Target, the lasso peptide biosynthesis B2 protein from Microbulbifer elongatus (possibly a single domain of it): MTWLRDGQPRGRPQFKIVDIYRFFVSVGYAVLSKRLLHFRKIVSLADKSRKSAPPAGSVSIESLAALVRIFDWLRPFAFKKTDECFLYCWALSRFLGKYGIYPSWVFAVQEQPFAAHCWLQHESYVLTDIPFNLRRMTPILVI

Starting nanobody: DVQLQASGGGSVQAGGSLRLSCVASQNIVNYPYLGWYRQVPGSQRERVALIFLEFTLEAGSVEGRFTISRDNAKNSIYLQMNNLKPEDSAVYYCRAARKNSYWGQGTQVTVSS

Backbone model:
């Protein structure tokens, strides 16, 4: 596994007004749905969306990395970066869906000490985490 | 904290069946991760089967022979073990987890040749 943003430029990414709009709509939906729906329903909605997506053409890794950089730059204005991996993955998946990109949502556990974590992944690229930090995780569900 | 009480173990001949039960003191719907593990003395516990949300997975060593299930109304998790083999002999532990992990006290399964 490779970290998608490894070696990416630091600082403010290039983005358009539509990227800002899509970010806040996606985060707004994610936050509201997390408050109103059980997490099992959210996982079901994410799975349905990915399975209903049209067959993707080639996804440029550079374009994907740019979108994730935009999301990560804007995220602190909407919610804190915490150990809240579920909200982060859900919101990012909604945002990428606005661009027709539907990464895998991986749920994993570590046995000792017990920990549960989730992340978004496209092929061998991890969008949301440094892969070294995931080395002790065993995937139990991929949607 | 949830308390888990495992039961249903015993002795059975190879080819036989057993059904393990694990009763929880709290609503198991609140635990996205439910599992059964087994341990032979001198070895680490190994995962045998799990339920994550609505999805189930069984270990390859028990593929097609063991089935994990739950009954939310009875606050219970089950392991149906069919076509038992002597190598399945172990202490079986149920587990429930979300942020923290909680274990049952175990139930002994012994399969004789």
């Amino acid at each position: 596994m490779t970290w998608l943003r490894d070696g990416q430029p630091r600082g403010r990414p290039q983005f358009k007004i539509v990227d800002i709009y899509r970010f806040f709509v996606s985060v707004g939906y994610a936050v509201l749905s997390k408050r109103l729906l059980h997490f099992r329903k959210i996982v079901s909605l994410a799975d349905k969306s990915r399975k209903s997506a049209p067959p993707a053409g080639s996804v440029s890794i550079e374009s994907l990395a740019a979108l994730v950089r935009i999301f990560d730059w804007l995220r602190p204005f909407a919610f804190k970066k915490t150990d809240e991996c579920f909200l982060y993955c859900w919101a990012l998946s909604r945002f990428l869906g606005k661009y027709g990109i539907y990464p895998s949502w991986v749920f994993a556990v570590q046995e000792q000490p017990f920990a549960a974590h989730c992340w978004l992944q496209h092929e061998s690229y991890v969008l949301t985490d440094i892969p070294f930090n995931l080395r002790r995780m065993t995937p139990i569900l991929v949607i | 904290d949830v308390q888990l009480q495992a039961s249903g173990g015993g002795s059975v001949q190879a080819g036989g069946s057993l059904r393990l039960s694990c009763v929880a003191s709290q609503n198991i719907v609140n635990y996205p991760y439910l599992g059964w593990y087994r341990q032979v003395p001198g070895s680490q516990r190994e995962r045998v089967a799990l339920i994550f949300l609505e999805f189930t997975l069984e270990a390859g060593s028990v593929e097609g022979r063991f089935t994990i299930s739950r009954d939310n109304a009875k606050n219970s998790i089950y392991l149906q073990m069919n076509n038992l083999k002597p190598e399945d002999s172990a202490v079986y532990y149920c587990r429930a987890a979300r942020k923290n992990s909680y274990w049952g006290q175990g139930t002994q399964v012994t399969v004789s040749s």

The site combined a helical patch on the target (F39, R40, V43, S44), a hydrophobic strand surface (F107, A108, V109, A116, I140, L141) and loop residues H38, E111 and F114. The nanobody's CDR2 lay against the helix and strands, CDR1 reached across both, and CDR3 and the framework met E111 and F114. Numbering is sequential along each chain, not an antibody scheme, and every swap is in the binder. All structures and outcomes here were computed, not measured.

## Mutant 1

L57→R in CDR2 was favored by the calculation. Leucine had made no steady contact, and the longer arginine only grazed target I140, so the contacts say little about why. R57 joined the parent sequence.

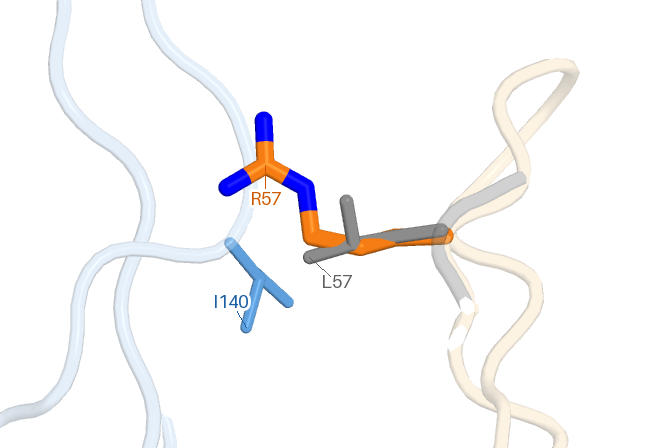
L57→R beside target I140, with the old side chain gray, the new one orange and target residues blue. Here and below, any dashes link polar atoms that lie close in one sampled model; the text counts only contacts that most of the models share.

## Mutant 2

With V29→M in CDR1 and L53→I in CDR2, predicted binding was weaker. Position 29 kept its backbone hydrogen bond to target R40, and 53 still rested on target F39, R40 and V43. These unchanged contacts don't explain the drop, and neither swap was kept.

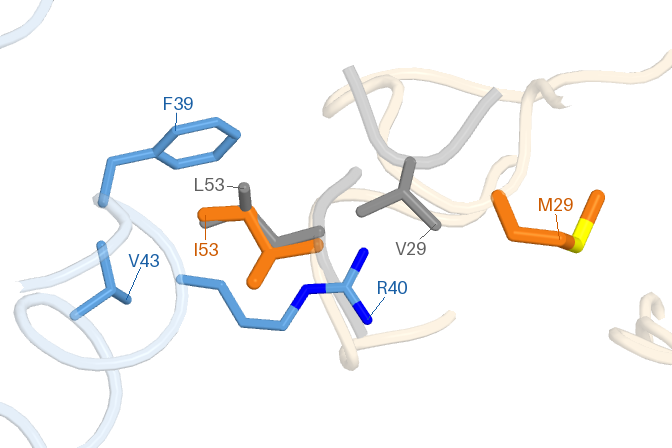
V29→M and L53→I with target F39, R40 and V43.

## Mutant 3

E54→T in CDR2 left predicted binding about the same. Glutamate had formed a salt bridge with target R40, while threonine made no steady contact. The bridge apparently added little, as can happen when water competes for both charges. The parent sequence stayed.

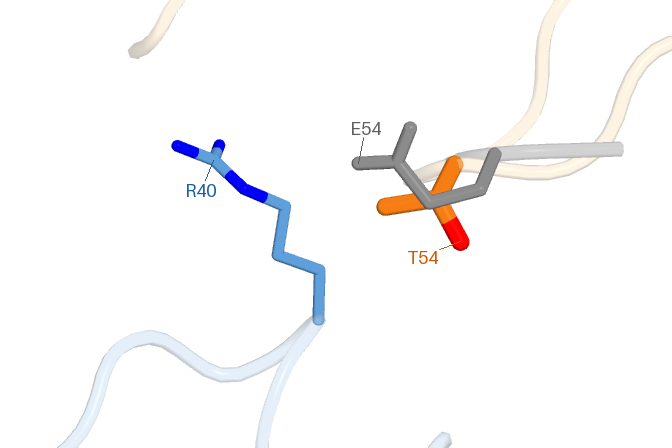
E54→T next to target R40.

## Mutant 4

Together, Y31→F in CDR1 and L53→I, E54→T and F55→T in CDR2 were predicted to stabilize the complex. F31, at a previously unengaged position, and I53 both gained backbone hydrogen bonds to target R40. I53 kept target F39 and V43 and also reached F107 and L141. T54 traded the salt bridge for packing against R40, and position 55 moved from target L141 to I140.

Binder Y33 also gained a hydrogen bond to target E111, though some packing elsewhere was lost. The compact, beta-branched side chains may have let CDR2 settle closer, but no single swap can be credited. All four were carried forward.

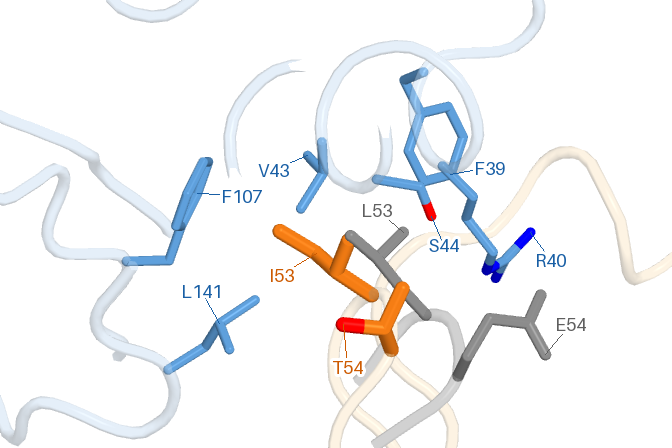
L53→I and E54→T among target F39, R40, V43, S44, F107 and L141.

## Mutant 5

I28→V, Y33→R, I53→P and R95→F were strongly disfavored by the calculation, which found no reliable pose. In the parent sequence, I28 only brushed target R40, but Y33 and R95 held target E111 and F114, and I53 filled the hydrophobic patch. Proline restricts the backbone and phenylalanine cannot pair with a charge, so several anchors probably suffered together. Nothing was kept.

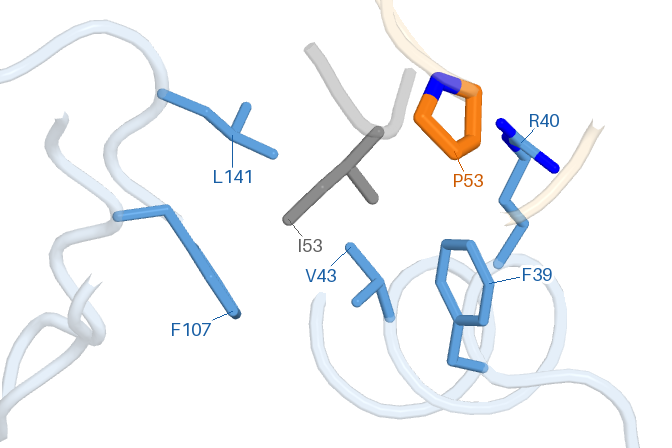
I53→P laid onto the earlier pose, with target F39, R40, V43, F107 and L141.

## Mutant 6

Predicted binding was stronger with V29→M and, in CDR2, L50→I. Like valine, M29 lay against target H38 and made backbone hydrogen bonds to H38 and R40. Position 50 stayed on target I140, while binder R57 lost a hydrogen bond to the target's P139 backbone. The contacts leave the gain unexplained. Both swaps entered the parent sequence, although V29→M had been part of a disfavored pair earlier.

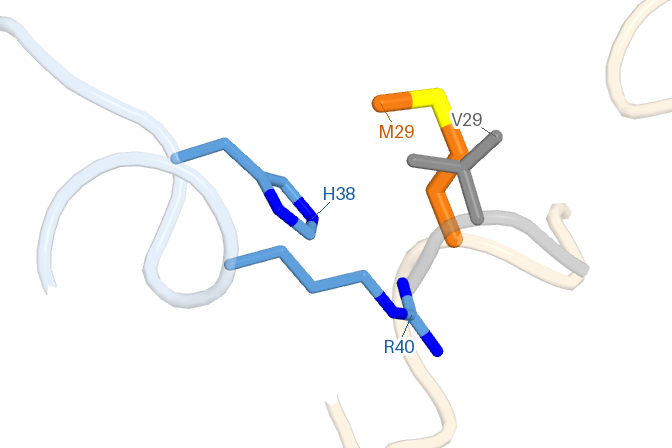
V29→M with target H38 and R40.

## Mutant 7

M29→V, I53→L, T55→F and R57→G were predicted to destabilize the complex greatly. V29 only skimmed the target, and L53 lost target F107, L141 and the backbone bond to R40. F55 retained only target L141, and glycine gave up arginine's packing and backbone hydrogen bond at target I140. Binder F31 and Y33 lost hydrogen bonds too, suggesting a general loosening. The mutant was dropped.

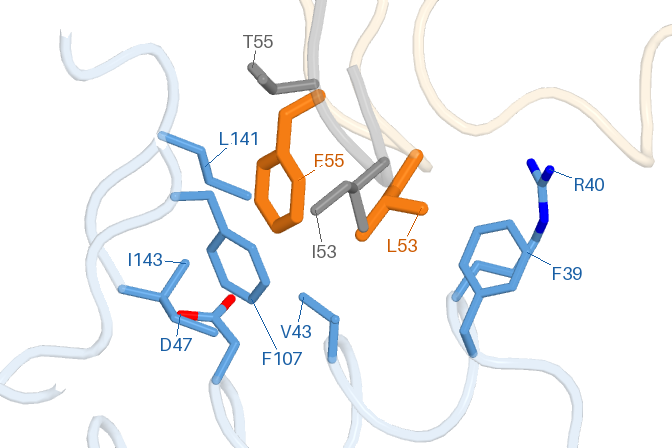
I53→L and T55→F with target F39, R40, V43, D47, F107, L141 and I143.

## Mutant 8

L34→F in CDR1 with R57→N gave much weaker predicted binding and was discarded. L34 had just grazed target R40, and F34 made no steady contact. Asparagine, probably too short, lost arginine's hydrogen bond to the target's I140 backbone. The bulkier F34 may also have disturbed CDR1, since binder M29 stopped packing on target H38 and Y33 lost its bond to E111.

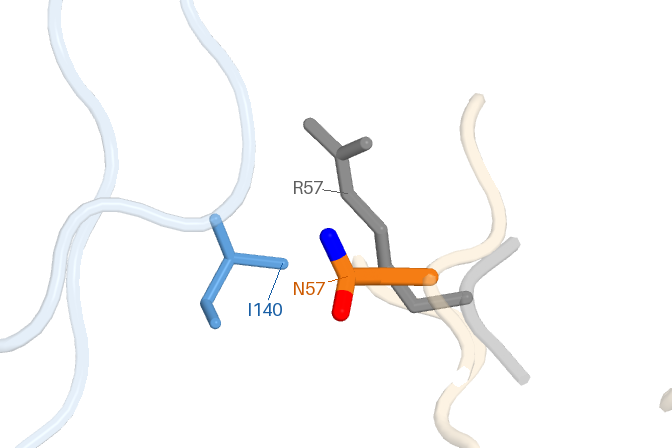
R57→N beside target I140.

## Mutant 9

The calculation heavily disfavored Y33→K, L34→T, F52→L and I53→V, and no dependable complex emerged. L34 had been marginal, but F52 had covered target F107, A108, V109, A116 and I140, with Y33 and I53 on the neighboring surfaces. Smaller side chains at 52 and 53, plus the loss of the ring at 33, plausibly left this greasy surface underfilled. None was retained.

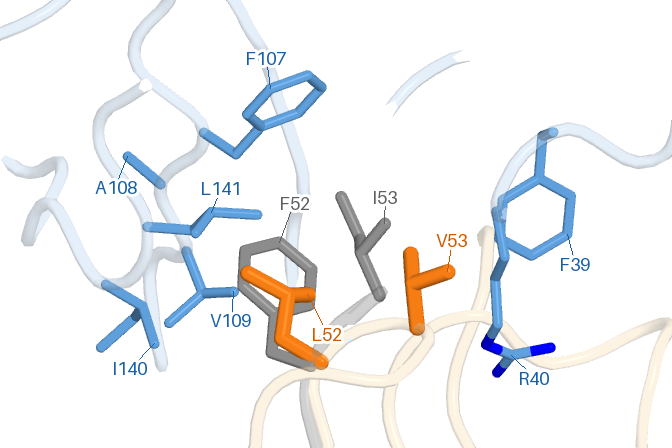
F52→L and I53→V laid onto the earlier pose, with target F39, R40, F107, A108, V109, I140 and L141.

## Mutant 10

I53→L alone was predicted to destabilize the complex severely. Leucine still touched target F39, V43 and L141 and now leaned on R40, but it lost F107 and the backbone bond to R40. Neighboring binder F52 left target A108 and V109 and picked up L141.

These side chains are isomers, so shape is the likely cause: branching next to the backbone seems to have seated this version of CDR2 better. Mutant 2 suggests that the advantage depended on the surrounding sequence. I53 stayed.

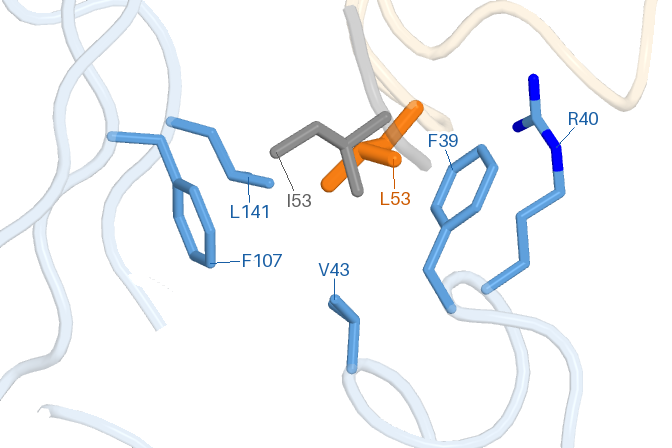
I53→L among target F39, R40, V43, F107 and L141.

## Mutant 11

With M29→E, F31→D, L34→Y and R57→F, predicted binding was far weaker and the pose uncertain. M29 and F31 had made backbone hydrogen bonds to target R40, L34 had hardly touched it, and R57 had bonded to the target's I140 backbone, which a phenylalanine side chain cannot do. Acids near R40 might look attractive, but they did not rescue this combination, which was set aside.

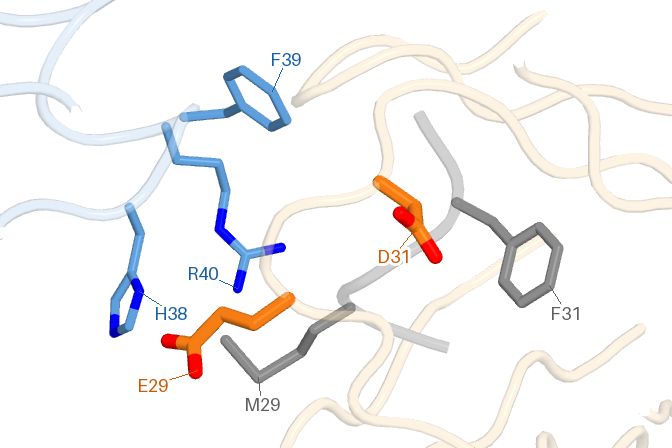
M29→E and F31→D near target H38, F39 and R40.

## Mutant 12

Y33→E with T54→V was sharply disfavored by the calculation, leaving no trustworthy pose. Y33 had lain on target V109 and F114 while hydrogen bonding to E111, so glutamate would remove the ring and bring like charges together. Valine resembles the threonine that sat against target R40 and V43, making Y33→E the likelier cause, though it wasn't isolated. The parent sequence stood.

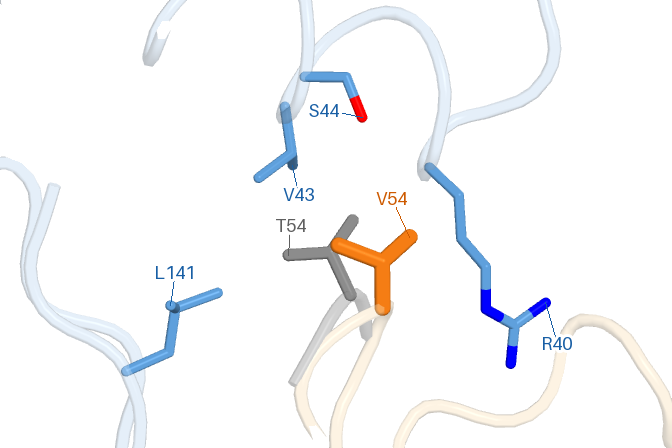
T54→V laid onto the earlier pose, with target R40, V43, S44 and L141.

## Mutant 13

M29→T, Y33→F, I53→Y and R95→Y were predicted to destabilize the complex markedly, and the pose shifted. T29 lost steady contact. F33 kept its packing and added target I140, but lacked the hydroxyl for E111. Y53, perhaps too bulky, held only target F39. Y95 still touched target F114, but replaced the E111 salt bridge with packing and a bond to that residue's backbone. None of these went forward.

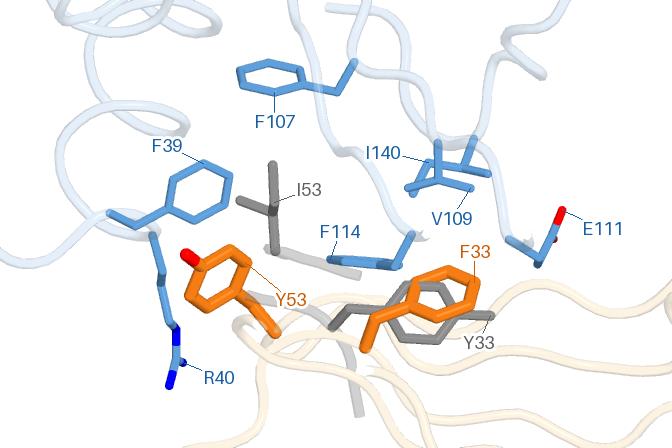
Y33→F and I53→Y with target F39, R40, F107, V109, E111, F114 and I140.

## Mutant 14

The calculation favored E58→Y in CDR2 together with R98→K in CDR3. Neither residue at 58 made steady contact, and lysine, like arginine, merely brushed target F114. Any benefit was presumably indirect, as the contacts don't account for it. Both swaps joined the parent sequence.

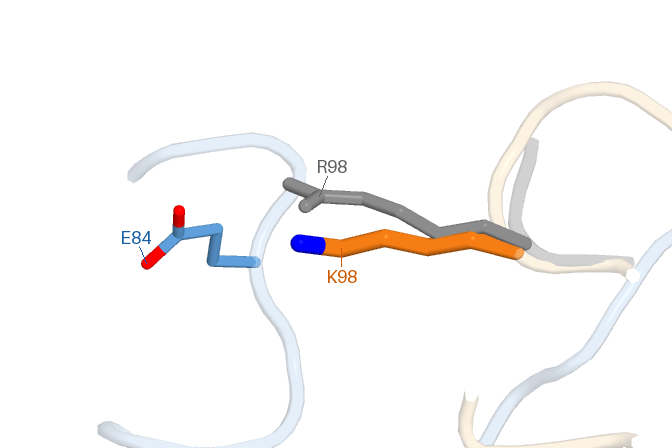
R98→K shown with target E84.

## Mutant 15

I53→L, T54→E, T55→F and R57→S made predicted binding much weaker. L53 kept the backbone bond to target R40 but lost F107 and L141. E54 gave up threonine's packing on R40 and V43 without restoring a salt bridge. F55 stayed on target L141, while S57 lost the bond to the I140 backbone. This echoed mutant 10, although the other swaps may have contributed, and nothing was adopted.

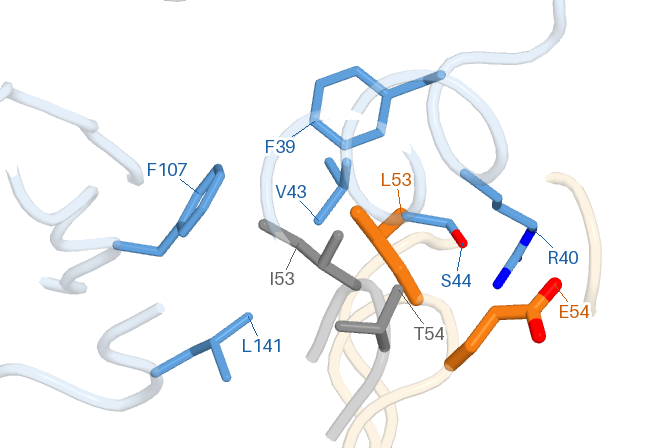
I53→L and T54→E with target F39, R40, V43, S44, F107 and L141.

## Mutant 16

R95→F in CDR3, on its own, was strongly disfavored by the calculation. The ring settled against target F114, but the salt bridge to E111 disappeared, as did binder Y33's hydrogen bond to it. Arginine appears to have supported a polar network that aromatic packing could not replace. R95 stayed.

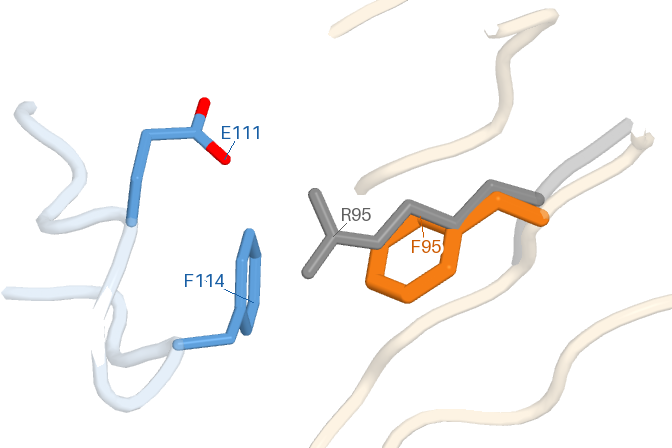
R95→F with target E111 and F114.

## What the target wants

The best design overall was mutant 14: DVQLQASGGGSVQAGGSLRLSCVASQNIMNFPYLGWYRQVPGSQRERVAIIFITTTRYAGSVEGRFTISRDNAKNSIYLQMNNLKPEDSAVYYCRAAKKNSYWGQGTQVTVSS

It carried V29→M, Y31→F, L50→I, L53→I, E54→T, F55→T, L57→R, E58→Y and R98→K. Its predicted binding was far stronger than the start's, with a confidently modeled interface.

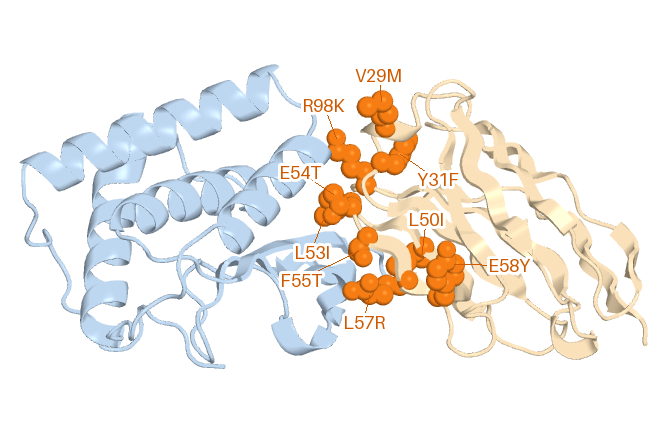
The final complex, with the target pale blue, the binder pale orange and side chains that differ from the start as orange spheres.

The predictions favored a close hydrophobic fit from CDR2, with aromatic F52 on the target's strands and beta-branched I53 between its F39, V43, F107 and L141. Small threonines at 54 and 55 accompanied that fit, and long, polar R57 reached the target's I140 backbone. Target R40 was held by backbone hydrogen bonds from binder positions 29, 31 and 53, and its salt bridge to 54 seemed dispensable.

Target E111 was best served by positive charges and hydrogen bond donors: binder R95, framework R47 and Y37, and Y33, whose ring also covered target V109 and F114.

The clearest things to avoid, by these predictions, were leucine at 53 in the remodeled loop and trading R95 for an aromatic ring. Charges at 33, a smaller residue at 52 and replacements for R57 also fared badly, but only alongside other swaps, so those warnings are less certain.